The target is a hydrogenase maturation protease from Gammaproteobacteria: MANRTLIFGFGNMGRQDDGLGVLLATHIKHMQFLGVDVDMNYQLNAEDALKISDYDMVIFADASVAIESSFELMPLEAESCIAFSTHAMTPGSILAMAEQLYDAKPKCYVLHIRGYEWEFGAPLSAHAKENLELTKAYIEDYLLNQKQPAA

The starting binder is a 94-residue miniprotein: SRKNLSREEKSERLIKIVVLLIDFLIENVDPKFKELIKIMKKYNKEFKEVIENGEPVNLEEIRKFLKILQENGSAIAEQMRRVVRFLLLFLKEI

This is the structural model for those sequences.
């Protein structure tokens, strides 16, 4: 079977640049790449551990203030233990849960898209909009050129 | 990508995650919830002994504890209530 990839975009669409991950995922869903499923939510939840357990590769897309480039695709390493939080779960915690409960080992990445402004009800900032377009172009090329097992 | 786990393997993984959850909650629940904290400490000790001694996991005790957390949801942050609900669903499939 062909490899299965999940693009999981998360963030609050009502909070300006916090919508970057969801906007990227929406775009990829529209493109309908073969072997690529898309999911979106305003945050990650414990049950997402089951979902990602069914995939060979998972790319979490999220807004970030911590990167200096327009976007960054970073490998997500398996954690030795689950880190619980009173806030939304992180991609690393979801992956740890999938490994611990299901012995699942999807290749996981976080696609960070640099955001700048976080006002409720505002459109994307100008810089975030530019970064989103660069990220779309990058991930489209990545998904188009990713290698598949020989048929 | 996931492996097909036996009931025993699923049970062993579940109790370890529950202990991690209890350790987190003891440190993060408002200290005013004294009775819940006492209950969490009791189960934490019991579950850690099962793990350390390699004893068979008692799934009914885990279910009972998770139900207590569910019944005390006002003391627990929303994200942790979702974790409790998910672990109860996982347990049901064992």
């Amino acid at each position: 079977m062909a490899n299965r990839t999940l693009i999981f975009g998360f963030g609050n669409m009502g909070r300006q640049d916090d919508g970057l991950g969801v906007l990227l995922a929406t775009h990829i869903k529209h493109m309908q790449f073969l072997g690529v499923d898309v999911d979106m939510n305003y945050q990650l939840n414990a049950e997402d551990a089951l979902k990602i357990s069914d995939y060979d590769m998972v790319i979490f897309a999220d807004a970030s203030v911590a990167i200096e480039s327009s976007f960054e695709l970073m490998p997500l390493e398996a954690e030795s233990c689950i880190a619980f939080s009173t806030h939304a779960m992180t991609p690393g915690s979801i992956l740890a849960m999938a490994e611990q409960l299901y012995d699942a080992k999807p290749k996981c990445y976080v696609l960070h898209i640099r955001g700048y402004e976080w006002e409720f009800g505002a459109p994307l900032s100008a810089h975030a909009k530019e970064n989103l377009e660069l990220t779309k172009a990058y991930i489209e090329d990545y998904l188009l050129n990713q290698k598949q097992p020989a048929a | 990508s996931r492996k097909n786990l036996s009931r025993e393997e699923k049970s062993e993984r579940l109790i370890k995650i529950v202990v991690l959850l209890i350790d987190f909650l003891i440190e993060n629940v408002d200290p005013k919830f004294k009775e819940l904290i006492k209950i969490m400490k009791k189960y934490n000790k019991e579950f850690k002994e099962v793990i350390e001694n390699g004893e068979p996991v008692n799934l009914e005790e885990i279910r009972k504890f998770l139900k207590i957390l569910q019944e005390n949801g006002s003391a627990i942050a929303e994200q942790m209530r979702r974790v409790v609900r998910f672990l109860l669903l996982f347990l049901k499939e064992i």

The site combines helical and loop surfaces. The binder's N-terminal loop lies beside target D54, Y102 and D103, while its first and fourth helices cover target L101 and the loop around target F84. The fourth helix also reaches target A46, E47, L50 and M97. Residues belong to the binder unless marked as the target's.

Every structure and binding effect here is computed, not measured. Each mutant is compared with the parent sequence, the best design so far.

## Mutant 1

The substitutions are S1→I, L5→F and F24→H. S1 hydrogen-bonds to the backbone of target K105, L5 rests on target Y102 and D103, and F24 covers target F84, S85 and T86. Together they make for a worse predicted binder. I1 moves to target Y55, F5 adds target L101, and H24 leaves target T86. The unchanged R13 loses its salt bridge to target D103, which may outweigh the new contacts.

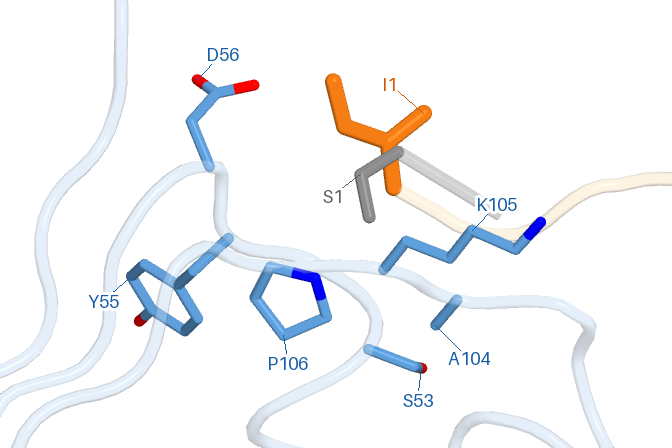
S1→I near target Y55, D56 and K105, with the old side chain gray, the new one orange and target residues blue. Only one of the repeated predictions is pictured each time, with dashes for its possible hydrogen bonds; some don't hold up in repeat predictions, and the text doesn't count them.

## Mutant 2

K3→R, L5→E and F90→S alter residues that lie against target D103 (K3), Y102 and D103 (L5), and L101 and Y102 (F90). Next to the parent sequence, this mutant is predicted to bind far worse. R3 only grazes the target, E5 loses steady contact, and S90 hydrogen-bonds to target Y102. That bond is probably poor compensation for stripping nonpolar cover from the tyrosine.

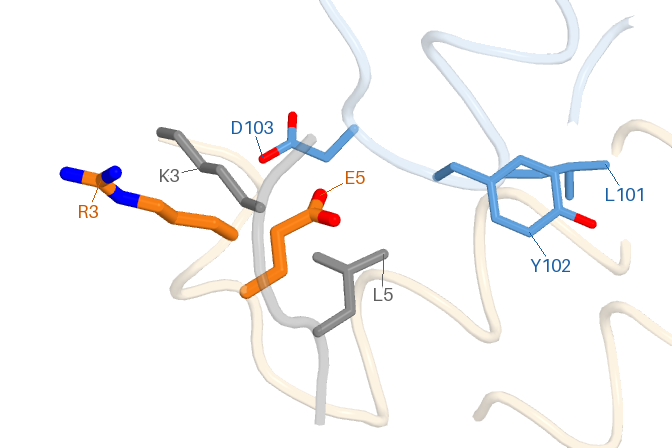
K3→R and L5→E beside target L101, Y102 and D103.

## Mutant 3

This mutant carries L20→Q, L21→F and A77→S. L20 skims target C81, I82 and F84, L21 meets target F84, and A77 meets target T86. For modelled binding, the combination is beneficial, and it becomes the parent sequence. F21 and S77 keep the same partners, while Q20 hydrogen-bonds to target Q100 and the backbone of target I82. An amide linking loop and helix is a plausible gain, although no substitution is tested alone.

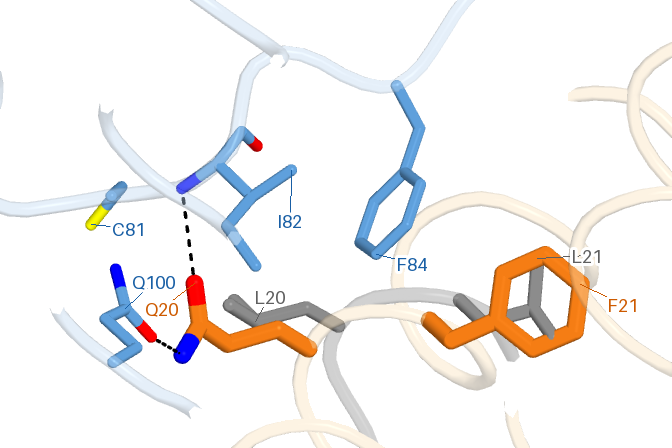
L20→Q and L21→F among target C81, I82, F84 and Q100.

## Mutant 4

Next come S1→K, R13→E and F21→L. S1 grazes target D103 and F21 contacts target F84. R13 bonds to the backbone of target E99 and Q100 and pairs with target D103. The set lowers predicted affinity. K1 makes only glancing contacts and L21 stays on target F84. E13 still bonds to target Q100, but an acid replacing the salt bridge may be unwelcome.

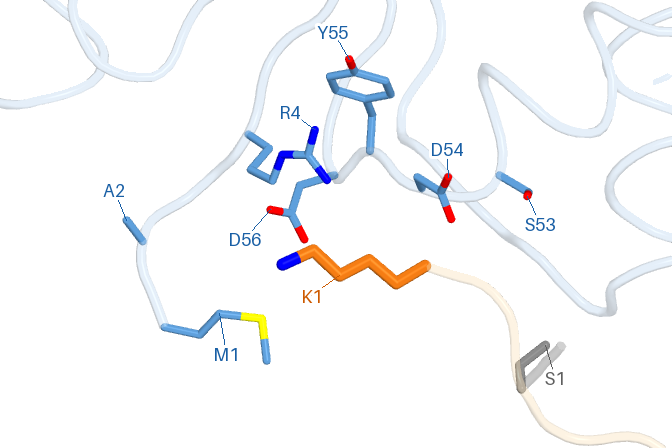
S1→K near target S53, D54, Y55 and D56, with the old binder laid onto the new pose.

## Mutant 5

R13→L accompanies Q79→A and M80→Q. R13 holds target E99, Q100 and D103; Q79 bonds to target N45 and lies along target T86 and H87; M80 covers target F84 and S85. The binder is expected to bind much less tightly. Q80 bonds to the backbone of target F84, but L13 merely leans on target Q100 and L101, and A79 hardly reaches the loop. Losing polar anchors on both helices is a likely cause.

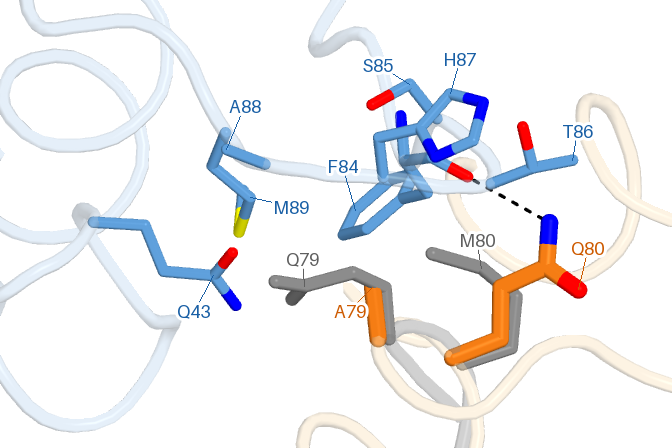
Q79→A and M80→Q along target F84, S85, T86 and H87.

## Mutant 6

R13→W, L14→M and R82→E change the partner of target D103, a leucine grazing target L101, and an arginine resting on target N45. The prediction is far looser binding. No reliable binding arrangement emerges, so contacts cannot explain the result. General chemistry suggests that removing positive charge near target D103 and E47 is unhelpful.

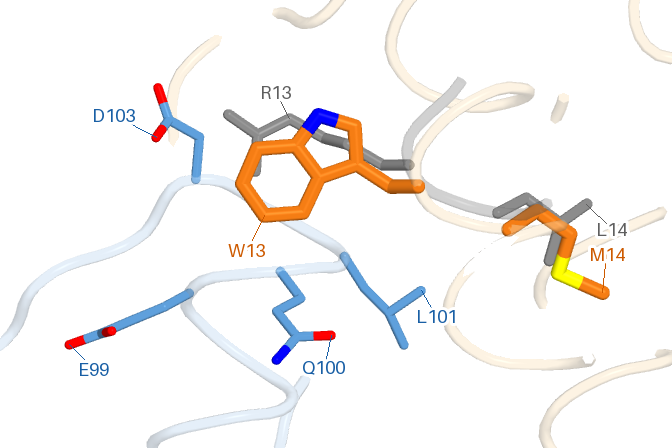
R13→W and L14→M with target E99, Q100, L101 and D103.

## Mutant 7

Here the substitutions are R82→Q, R85→E and F86→I. R82 meets target N45, R85 has no lasting contact, and F86 nestles among target A46, E47, L50, M97, L101 and Y102. They make for a much worse binder in the model. Q82 stays on target N45 and E85 remains free, but I86 loses target A46, L101 and Y102. A short, branched side chain probably cannot span this largely nonpolar patch.

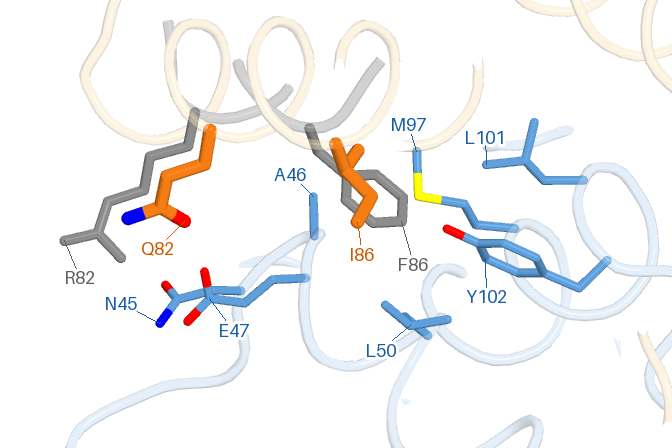
F86→I and R82→Q near target N45, A46, E47, L50 and M97.

## Mutant 8

L5→F, R13→G and R82→K replace residues touching target Y102 and D103, target E99, Q100 and D103, and target N45, respectively. The mutant is predicted to bind worse than the parent sequence. F5 again adds target L101, but G13 and K82 make only faint contacts. The extra aromatic surface apparently cannot offset what the arginines supplied.

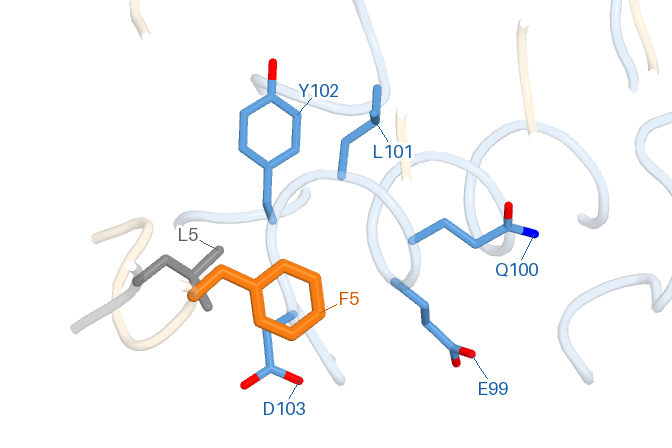
L5→F beside target L101, Y102 and D103.

## Mutant 9

L5→N, F21→V and R82→Q alter the contacts with target Y102 and D103, target F84, and target N45, in that order. For computed binding, they are harmful. Q82 gains a hydrogen bond to target N45 and V21 keeps target F84, but N5 scarcely reaches the surface. F24 and M80 also lose part of the target loop, suggesting that thinner packing is responsible.

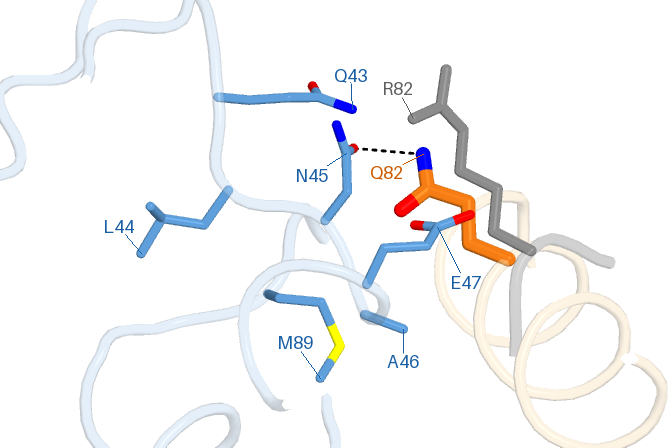
R82→Q near target N45, A46 and E47.

## Mutant 10

This mutant combines R2→I, R13→S and F24→G. R2 forms a salt bridge with target D54, R13 another with target D103, and F24 covers target F84 to T86. Predicted affinity stays near baseline. I2 and G24 contribute little contact, while S13 retains a bond to the backbone of target Q100. I17 and Q20 now meet target F84, which may compensate, but the contacts do not fully explain this tolerance.

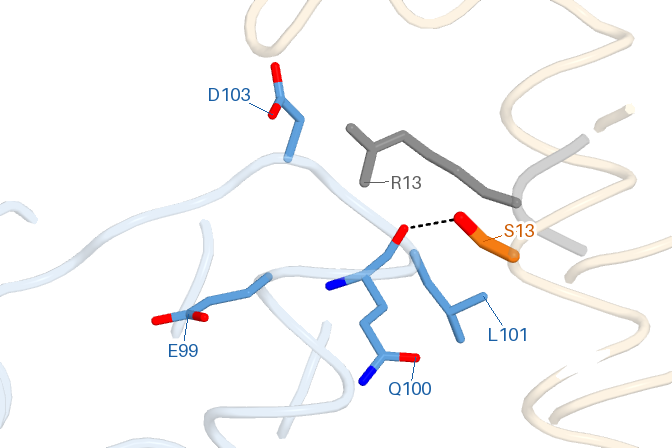
R13→S beside target E99, Q100 and D103.

## Mutant 11

The substitutions are Q20→N, R85→Y and F86→W. Q20 links target I82 and Q100, R85 is free of the target, and F86 fills the patch around target M97. The binder is expected to bind less tightly. Y85 makes no steady contact, and N20, one methylene shorter, loses the glutamine's bonds. W86 bonds to target Y102 but leaves target E47 and L50. Both reach and shape may matter.

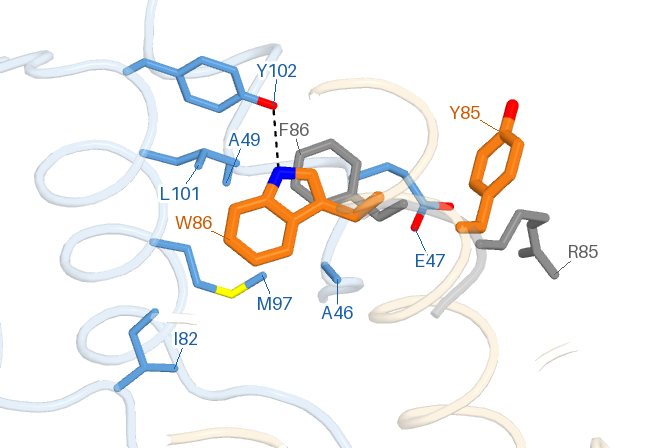
F86→W and R85→Y near target A46, A49, M97 and Y102.

## Mutant 12

F24→Y, R82→H and F90→V change residues on target F84 to T86, target N45, and target L101 and Y102, respectively. The model finds the mutant about indistinguishable from the parent sequence. Y24 keeps target F84 and S85 and bonds to the backbone of target T86. H82 makes little contact, and V90 retains target L101. A smaller nonpolar residue seems sufficient at position 90.

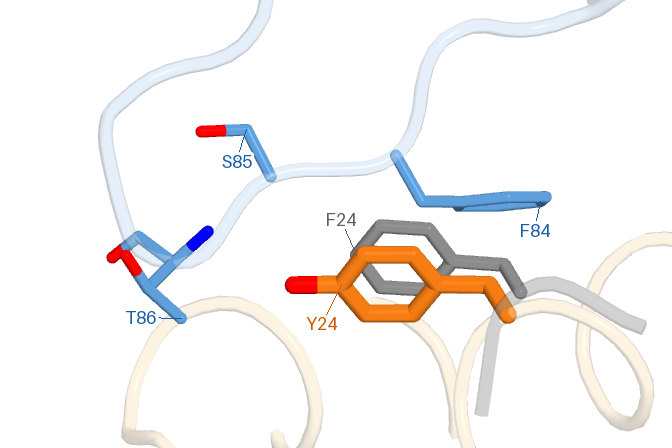
F24→Y against target F84, S85 and T86.

## Mutant 13

Next are L14→K, F24→D and F86→M. L14 grazes target L101, F24 lies on the target F84 loop, and F86 spans target A46 to Y102 across the helical patch. They make for a worse predicted binder. The binder shifts position: K14 has no steady partner, D24 moves to target C81 and I82, and M86 loses target L50 and L101. The rearrangement obscures which substitution is responsible.

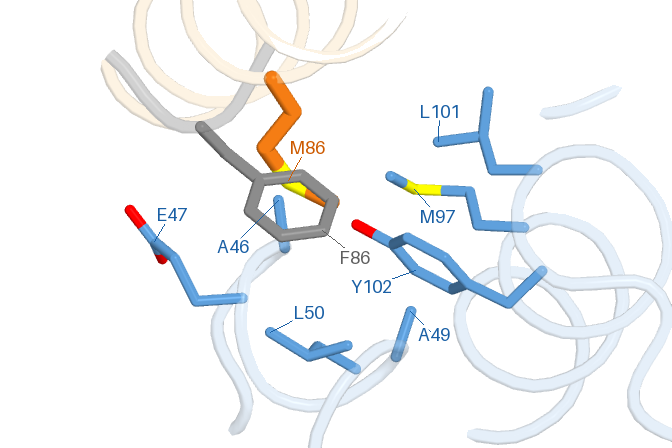
F86→M among target A46, E47, M97 and Y102.

## Mutant 14

S1→G, R13→S and Q79→N replace a serine grazing target D103, the arginine paired with it, and a glutamine touching target N45, T86 and H87. This mutant is modelled to bind worse than the parent sequence. G1 bonds to the backbone of target Y55, S13 to that of target Q100, and N79 to that of target T86 and H87. Because mutant 10 tolerates S13, suspicion falls partly on the other substitutions, including the lost reach to target N45.

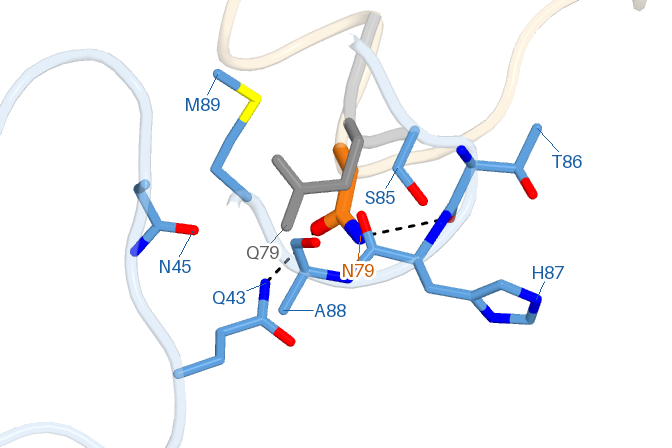
Q79→N near target N45, T86 and H87.

## Mutant 15

This set is F21→Y, R85→Q and F90→R. F21 meets target F84, R85 has no steady partner, and F90 covers target L101 and Y102. The effect on predicted binding is harmful. Y21 and Q85 leave their contacts unchanged, while R90 lies on target Y102 and bonds to the backbone of target L101. A charge may suit this nonpolar spot poorly.

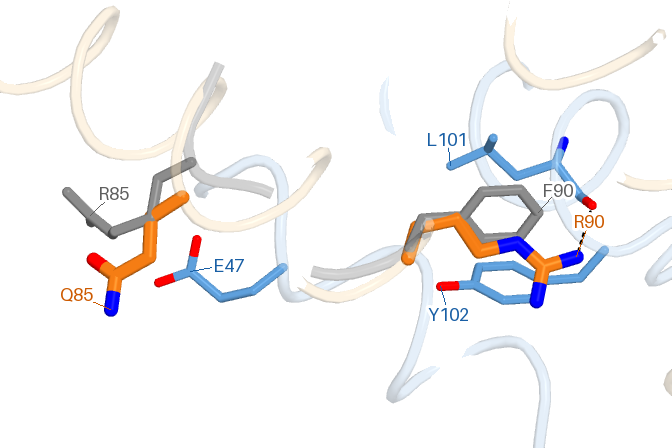
F90→R and R85→Q with target E47, L101 and Y102.

## Mutant 16

R2→I, M80→I and F90→V alter residues on target S53, D54 and Y102, target F84 and S85, and target L101 and Y102, respectively. Computed affinity remains about at baseline. I2 touches target D54 without a salt bridge, I80 only skims target S85, and V90 keeps target L101. The lost contacts appear dispensable, in agreement with mutants 10 and 12.

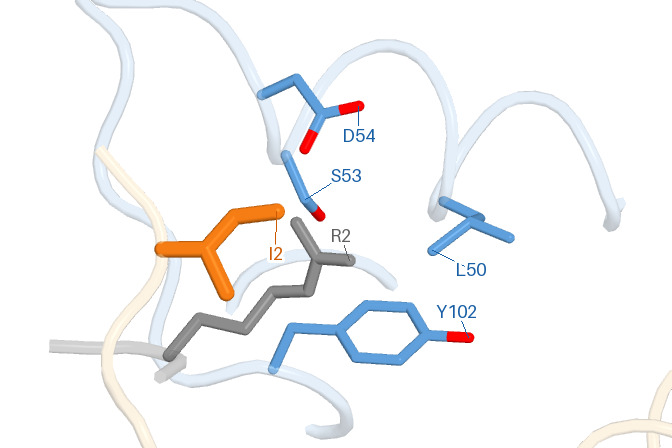
R2→I beside target S53, D54 and Y102.

## Mutant 17

The substitutions are I17→V, M80→E and K92→A. I17 touches target I82, Q100 and L101, M80 covers target F84 and S85, and K92 has no steady contact. The binder is expected to bind more tightly, and this becomes the parent sequence. V17 keeps target I82 and L101, E80 grazes the loop, and A92 stays clear. Q20 now rests against target I82, perhaps using room left by the smaller valine, though the contacts explain the gain only weakly.

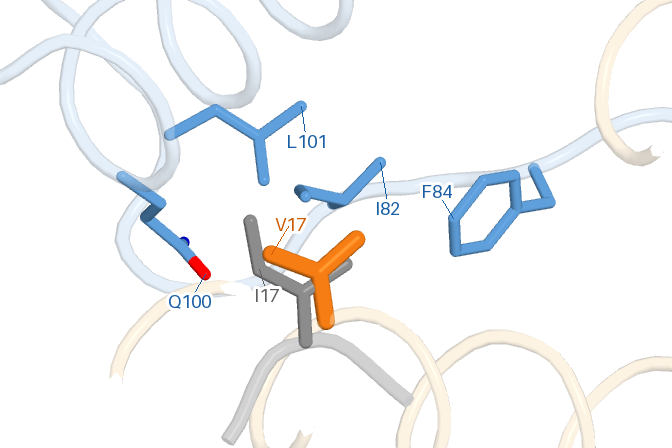
I17→V among target I82, Q100 and L101.

## Mutant 18

R13→L, F21→Y and F86→L change the partner of target D103, the ring on target F84, and the ring in the helical patch. Binding is predicted to be far looser. Y21 stays on target F84, but L13 keeps only target L101, and L86 loses target L50, M97 and Y102. Weakening polar and nonpolar anchors together probably accounts for the decline.

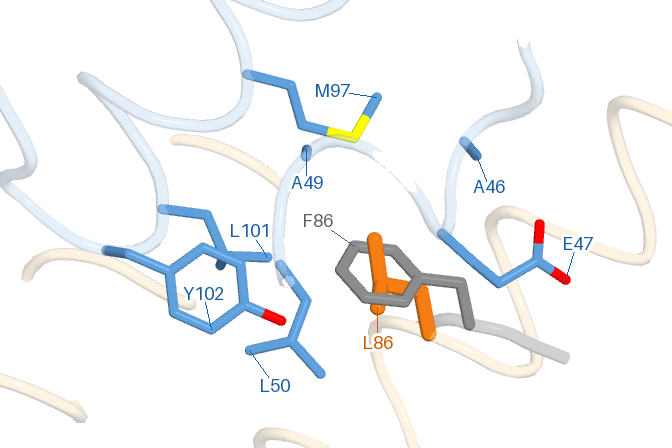
F86→L near target A46, E47, L50, M97 and L101.

## The resulting design

The best design is mutant 17, carrying L20→Q, L21→F, A77→S, I17→V, M80→E and K92→A. It has a confidently modelled interface and is predicted to bind far better than the starting binder.

Its sequence is: SRKNLSREEKSERLIKVVVQFIDFLIENVDPKFKELIKIMKKYNKEFKEVIENGEPVNLEEIRKFLKILQENGSAISEQERRVVRFLLLFLAEI

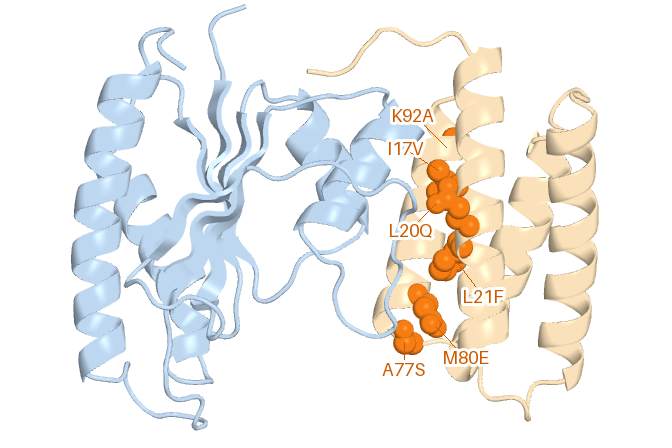
The final complex, with the target pale blue, the binder pale orange and side chains that differ from the start as orange spheres.

## What the predictions favor

Because substitutions come in groups, these preferences are inferences. The predictions favor phenylalanine at position 86, spanning target A46, L50, M97, L101 and Y102; every mutant with a smaller or larger residue there fares worse. They also favor L5 on target Y102, V17 on target I82 and L101, and F21 on target F84. Position 90 suits a nonpolar residue, either phenylalanine or valine.

Around this core, the preferred polar residues are glutamines long enough to link separate parts of the target at positions 20 and 79, and arginine at position 13 facing target D103, although serine passes there in one combination. Positions 2, 24, 80 and 82 allow some variation.

The predictions argue against shortening those glutamines, placing bulky nonpolar or acidic residues at position 13, and trading the nonpolar cover of target L101 and Y102 for polar side chains, even when a new hydrogen bond forms.